The target is a type II toxin-antitoxin system death-on-curing family toxin from Plesiomonas shigelloides.

Target sequence: MIYLEKDEIVKVNNQVTGHAVIINAGALDNAVEGPQRTFSGHEIYPTLPGKVYALALPIAQNHPFADGNKRTATISVNQFLQLNGHFVSQDDQAILIDNINNLADENPIEEDDFIEAVGDIIQPNGV

Starting nanobody, numbered sequentially: QVQLVESGGGLVQAGGSLRLSCGASGTTSSIRIMGWYRQASGKQRELVASIFRRGIAYYADSVKGRFTISRDNAKNTVYLQMNSLKPEDTAVYYCKARTREGDDIDDYWGQGTQVTVSS

This is the structural model for those sequences.
Amino acid sequence: MIYLEKDEIVKVNNQVTGHAVIINAGALDNAVEGPQRTFSGHEIYPTLPGKVYALALPIAQNHPFADGNKRTATISVNQFLQLNGHFVSQDDQAILIDNINNLADENPIEEDDFIEAVGDIIQPNGV
Amino acid sequence: QVQLVESGGGLVQAGGSLRLSCGASGTTSSIRIMGWYRQASGKQRELVASIFRRGIAYYADSVKGRFTISRDNAKNTVYLQMNSLKPEDTAVYYCKARTREGDDIDDYWGQGTQVTVSS
Repeated sequence: MIYLEKDEIVKVNNQVTGHAVIINAGALDNAVEGPQRTFSGHEIYPTLPGKVYALALPIAQNHPFADGNKRTATISVNQFLQLNGHFVSQDDQAILIDNINNLADENPIEEDDFIEAVGDIIQPNGV
Repeated sequence: QVQLVESGGGLVQAGGSLRLSCGASGTTSSIRIMGWYRQASGKQRELVASIFRRGIAYYADSVKGRFTISRDNAKNTVYLQMNSLKPEDTAVYYCKARTREGDDIDDYWGQGTQVTVSS
């Protein structure tokens, strides 16, 4: 499993907004650390869809940046998947974007529903 | 193998309603996503709505508030309730099912059903 580093997420936000401004460093740290976080030697998010949730949630909901958080979450998820030999097809990108945006809603999508949806649309590269 | 059988298409006046059905048979326990696509003459196929096993639904912006997708997991059937139909909704509507067994992902398509909305 290859994880994104903080500067890669900041670079994505800079590409989207032209000027990355971090306003919540804790949310950014959670996005970097969450996908690989362990409790008692066990991964909290052992599956790839679970790791996508752990990456996307802090960015979409807790707003590490002044602007472009939803777009940053989406692009970061796609980069994370690509680093790990997976992708979401062009037809399914609208589903991915909708689920990520819903993380920031007043009544956000539940974790298990997000993980199921992502798990059903991700595909292995070039199988 | 999954086979999909669509029904419920037809001719309807603008403002009317239709209900599409798609029944799945075969190895249905591996079906994860069911959904509807449409293709208007001379255009690319587009996703209309999808529904996941737990009931989470996606809708294209062009149909939000007018169309409702639903799923009966016991019958392996997906429905598309189409209300407030417009001439722009005229297309062949295709049912799709996606199966997943580990890394094996397969998409299955129905034959399509014509929906024609007259002004």

None of these binders has been made or tested; all structures and binding effects are predictions.

Q: Does S50Y/R54E/I105T, in the binder's CDR2 and CDR3 loops, make the association less stable?

A: Yes, predicted stability falls far below that of the starting design, which remains the reference. No reliable pose emerges. Originally, S50 grazes target I95, I105 rests on target Q123, and R54 forms salt bridges with target D113 and E116. Those acids may repel E54, but the changes cannot be separated.

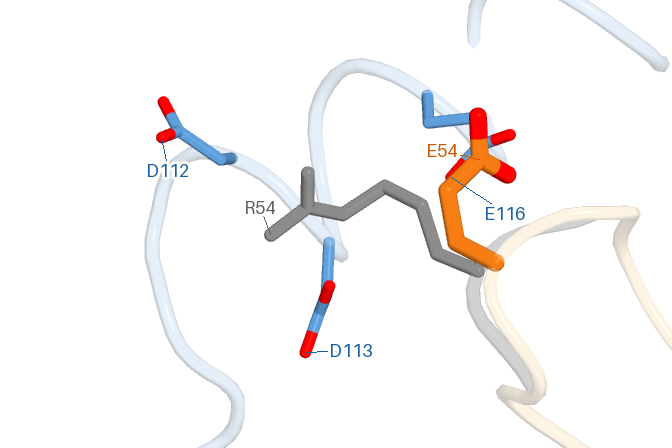
R54E is overlaid on the earlier pose near target D112, D113 and E116, with the old side chain gray, the new orange and target residues blue. Throughout, dashed lines are the polar contacts of just the one model drawn; the text counts only contacts that most of the models share.

Q: Does D103E in CDR3 leave binding unchanged?

A: Yes, predicted binding is about the same. D103 skims target P124, and the longer glutamate adds only a faint touch on target H86.

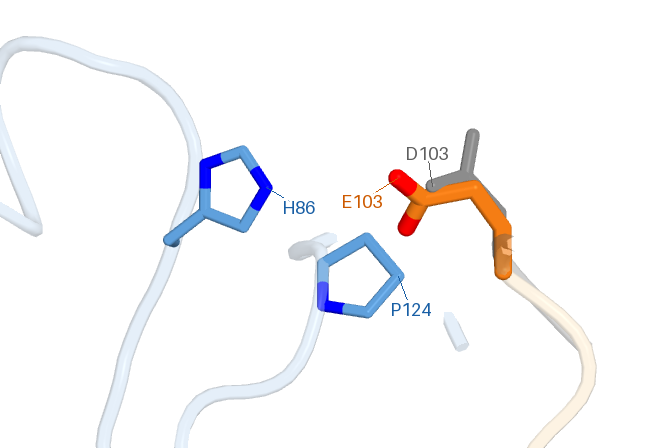
D103E is shown with target H86 and P124.

Q: Would F52Y/R100S/D103L, in CDR2 and CDR3, tighten or loosen the grip?

A: Loosen it greatly, in a prediction that yields no dependable pose. F52 lies against target I95, A117, D120 and I121, while R100 hydrogen-bonds to the backbone of target G119 and I122. The added hydroxyl may fit poorly, or serine may fall short; D103 has little contact to lose.

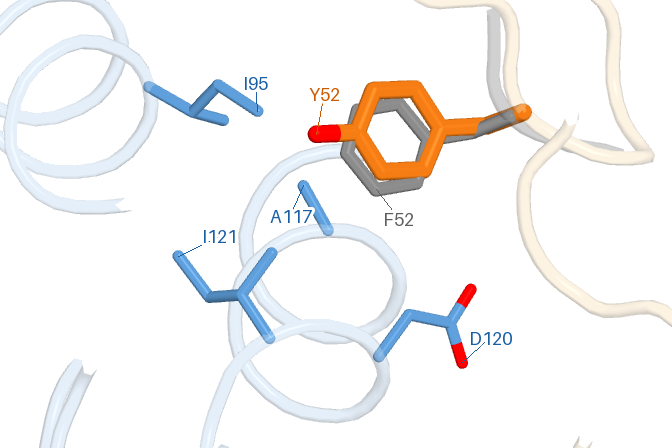
F52Y is overlaid on the earlier pose near target I95, A117, D120 and I121.

Q: Does R53K in CDR2 destabilize the association?

A: No, computed stability is about the same. Both side chains are positive and only brush target E116.

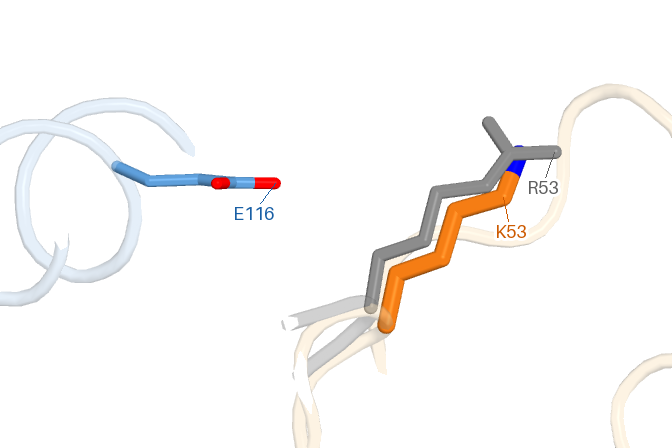
R53K appears beside target E116.

Q: Does I105D in CDR3 leave binding unchanged?

A: No, predicted binding goes down. Packing against target Q123 gives way to glancing contacts with target D120, I122 and Q123, suggesting that a short acid covers this surface poorly. Elsewhere, binder R100 settles against target D120, while I56 loses its packing on target D113.

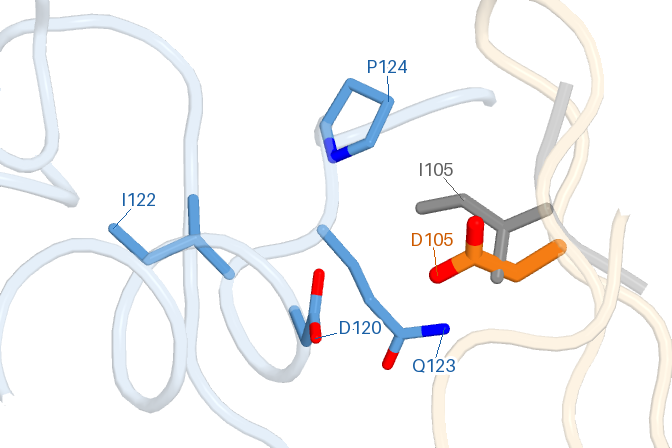
I105D is shown with target D120, I122, Q123 and P124.

Q: Would I33Y/F52E/R54E, in CDR1 and CDR2, tighten or loosen the grip?

A: Loosen it sharply, by prediction, leaving the pose uncertain. I33 and F52 both lean on target D120, and R54 pairs with target D113 and E116. Adding glutamates opposite this acidic helix plausibly causes repulsion, though the bulkier Y33 could also contribute.

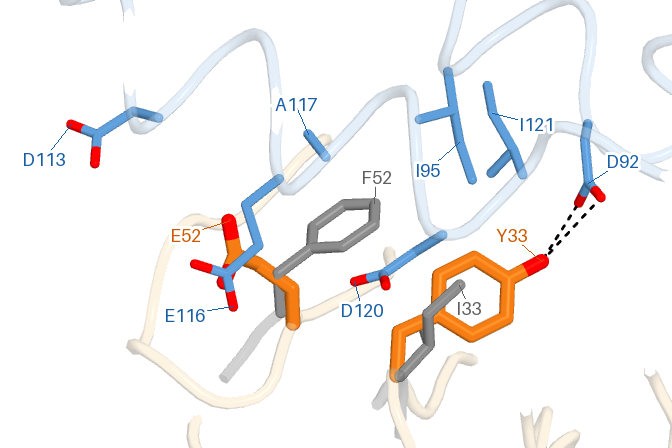
F52E and I33Y appear with target D92, I95, D113, E116, A117, D120 and I121.

Q: Does R54K in CDR2 make the association less stable?

A: Yes, the modelled association becomes much less stable. Lysine keeps the salt bridges to target D113 and E116 but loses the backbone hydrogen bond with E116. Charge alone seems insufficient; arginine's shape and hydrogen bonding may matter.

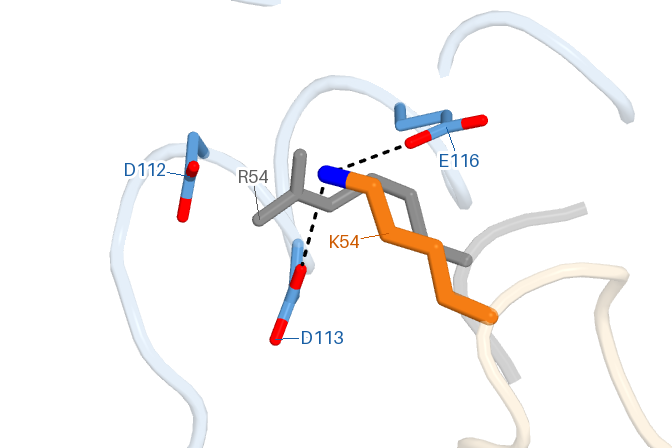
R54K is shown with target D112, D113 and E116.

Q: Does I56T in CDR2 leave binding unchanged?

A: No, predicted binding goes up, and this design becomes the reference. Isoleucine presses against target D113, whereas threonine lightly touches target N99, I109 and D113. A smaller, polar residue may suit that acid better, even though binder R54 loses its salt bridge to target E116.

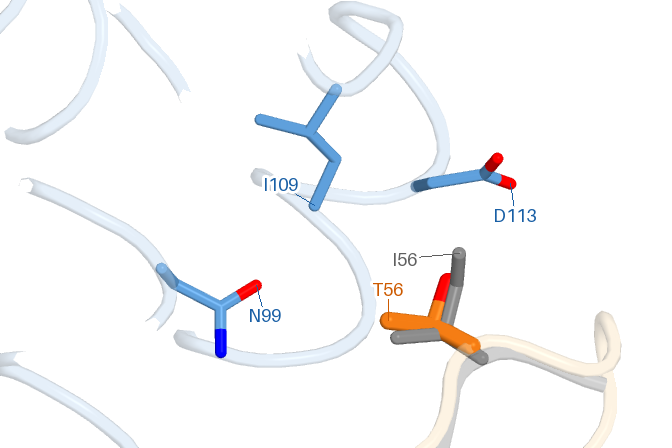
I56T appears with target N99, I109 and D113.

Q: Would F52N in CDR2 tighten or loosen the grip?

A: Tighten it, the prediction says, so F52N joins I56T in the reference. Broad aromatic packing is exchanged for a hydrogen bond to target D120, which may prefer an amide to a nonpolar ring. Binder R54 regains its salt bridge to target E116 but loses its backbone hydrogen bond there. Binder R32 loses a salt bridge to target E116 and its packing against D120.

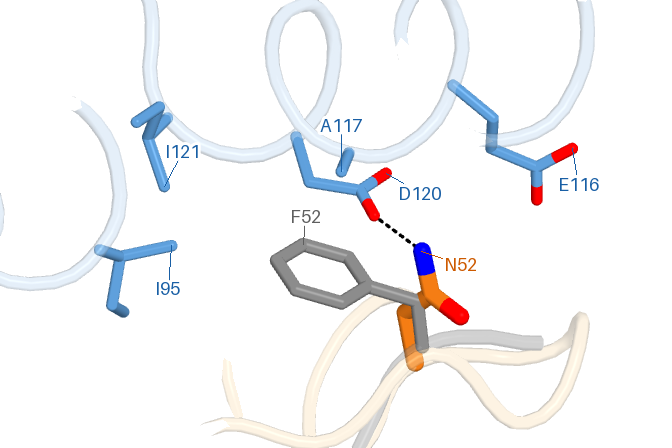
F52N is shown with target I95, E116, A117, D120 and I121.

Q: Does R98Y in CDR3 destabilize the association?

A: Yes, computed stability drops steeply, and no trustworthy pose remains. R98 forms a salt bridge with target D92, which neutral tyrosine cannot replace.

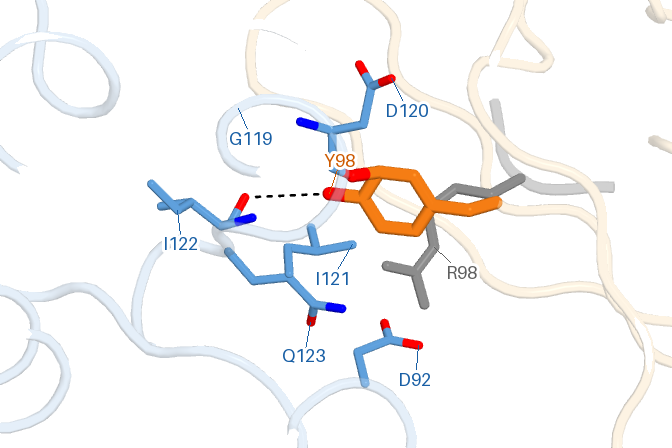
R98Y appears with target D92 and G119 through Q123.

Q: Does D104Y in CDR3 leave binding unchanged?

A: Yes, predicted binding is essentially unchanged. Neither side chain makes lasting contact with the target, and the reference keeps D104.

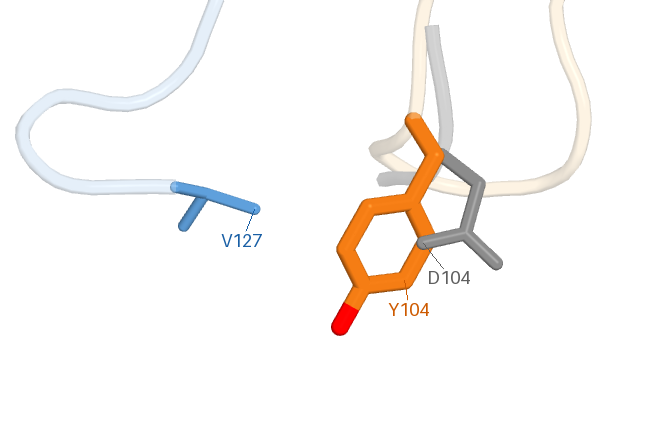
D104Y is shown with target V127.

Q: Would D103E tighten or loosen the current reference's grip?

A: Neither, likely, according to the prediction. Both acids rest against target P124, so extra length appears to add nothing.

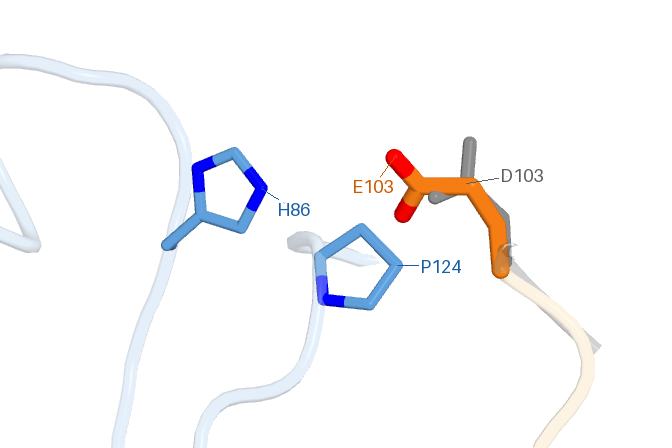
D103E appears with target H86 and P124.

Q: Does R98E make the association less stable?

A: Yes, it is predicted to be far less stable, with no convincing pose. The salt bridge to target D92 becomes impossible, and like charges may repel. Together with R98Y, this suggests that the arginine is an anchor.

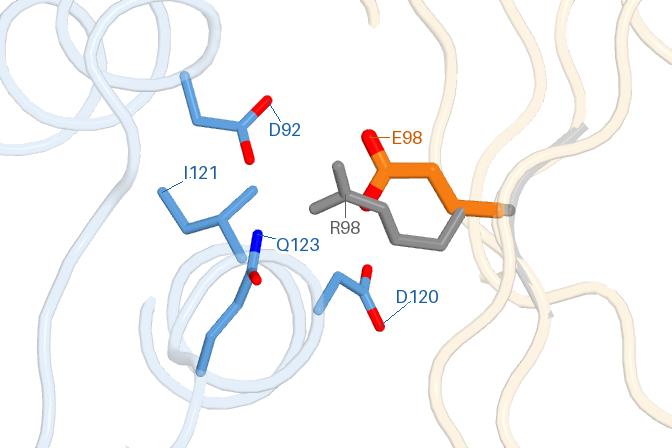
R98E is overlaid on the earlier pose near target D92, D120, I121 and Q123.

Q: Does N52Q leave binding unchanged?

A: No, computed binding goes down. Glutamine still hydrogen-bonds to target D120, and also packs against target A117 and bonds to its backbone. However, binder R54 loses its packing on target D112 and salt bridge to E116, so the longer amide may unsettle the loop.

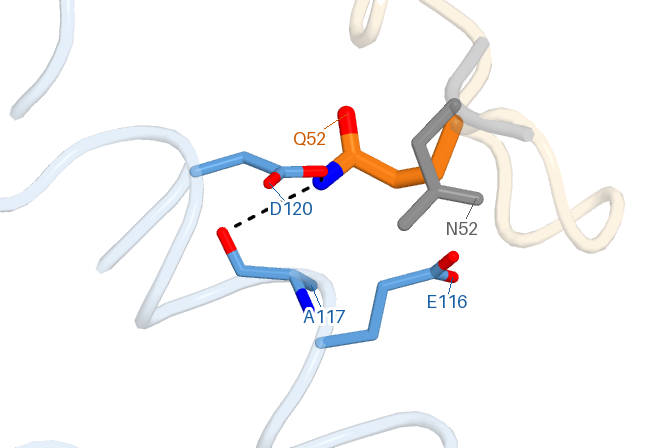
N52Q is shown with target E116, A117 and D120.

Q: Would I33L/D104Y/I105L, in CDR1 and CDR3, tighten or loosen the grip?

A: Tighten it, as modelled, and all three changes enter the reference. L33 and L105 preserve packing on target D120 and Q123 respectively, while Y104 finds no steady partner. Target E116 gains salt bridges from binder R32 and R53 and loses the one from R54. That rearrangement may help, but no single change can be credited; D104Y alone makes little difference.

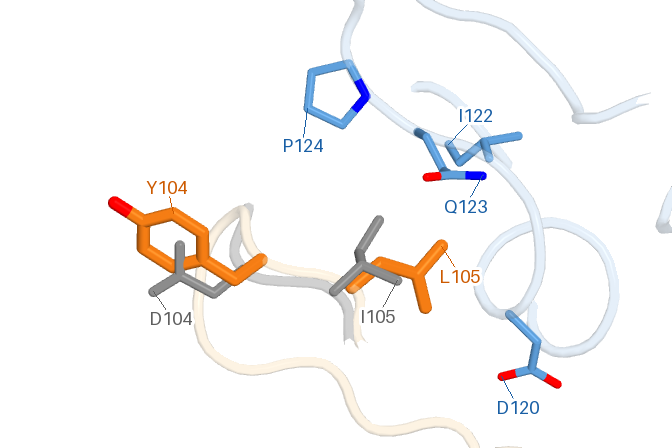
I105L and D104Y appear with target D120, I122, Q123 and P124.

Q: Does D103E destabilize the association in this new reference?

A: No, predicted stability is about the same, and D103 stays. A light touch on target P124 becomes packing, and a hydrogen bond to target H86 appears. The contacts do not explain why no benefit follows.

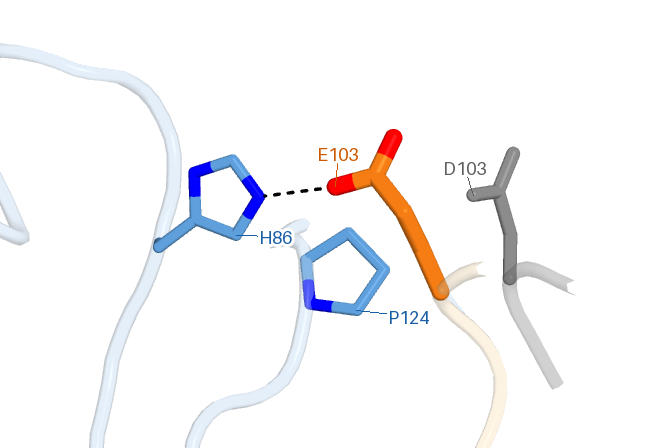
D103E is shown beside target H86 and P124.

Q: Does Y58L in CDR2 leave binding unchanged?

A: No, predicted binding falls a long way. Tyrosine covers target A94, I95 and D98, whereas leucine misses A94. Binder L33 and L47 also lose their packing on target D120 and I95 respectively, suggesting that the broad ring helps seat the binder.

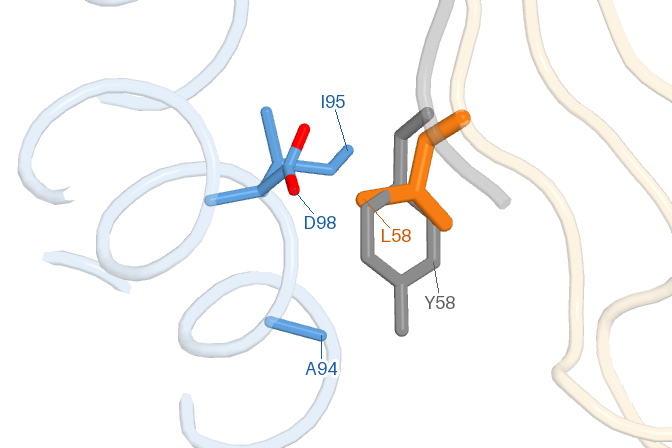
Y58L appears with target A94, I95 and D98.

Q: Would A57T in CDR2 tighten or loosen the grip?

A: Probably neither, as computed binding barely moves. Both residues merely graze target D98, and the reference keeps alanine.

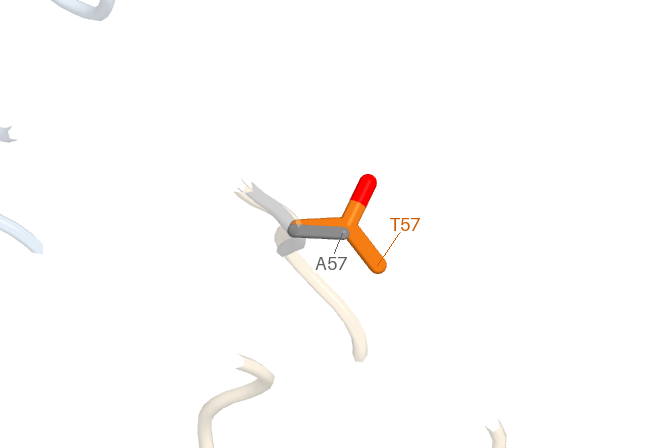
A57T is shown with no target residue near enough to draw.

The best design carries I33L/F52N/I56T/D104Y/I105L. It has a confidently modelled interface and is predicted to bind far better than the start.

Final sequence: QVQLVESGGGLVQAGGSLRLSCGASGTTSSIRLMGWYRQASGKQRELVASINRRGTAYYADSVKGRFTISRDNAKNTVYLQMNSLKPEDTAVYYCKARTREGDYLDDYWGQGTQVTVSS

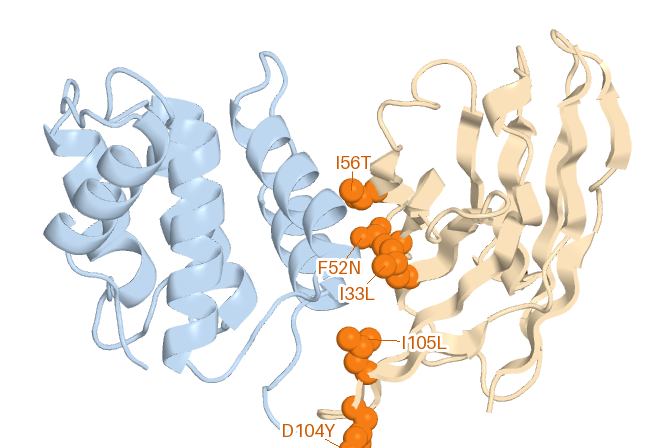
The final complex shows the target in pale blue, the binder in pale orange and the changed side chains as orange spheres.

The predictions favor a binder that meets this target's acidic helices with arginines. Support is strongest for binder R98, paired with target D92, and R54, paired with target D113, where even lysine is a poor substitute. Binder R32 and R53 engage target E116, framework R45 pairs with target D91, and R100 bonds to the target backbone at G119 and I122.

They also favor a broad aromatic at binder position 58, joining L47 against target I95, and aliphatic residues at binder positions 33 and 105. Small polar residues suit positions 52 and 56: asparagine facing target D120, and threonine near target D113. The changes tried singly at binder positions 53, 57, 103 and 104 matter little. The predictions argue against replacing R54 or R98, shrinking Y58, lengthening N52 to glutamine, or putting an acid at position 105.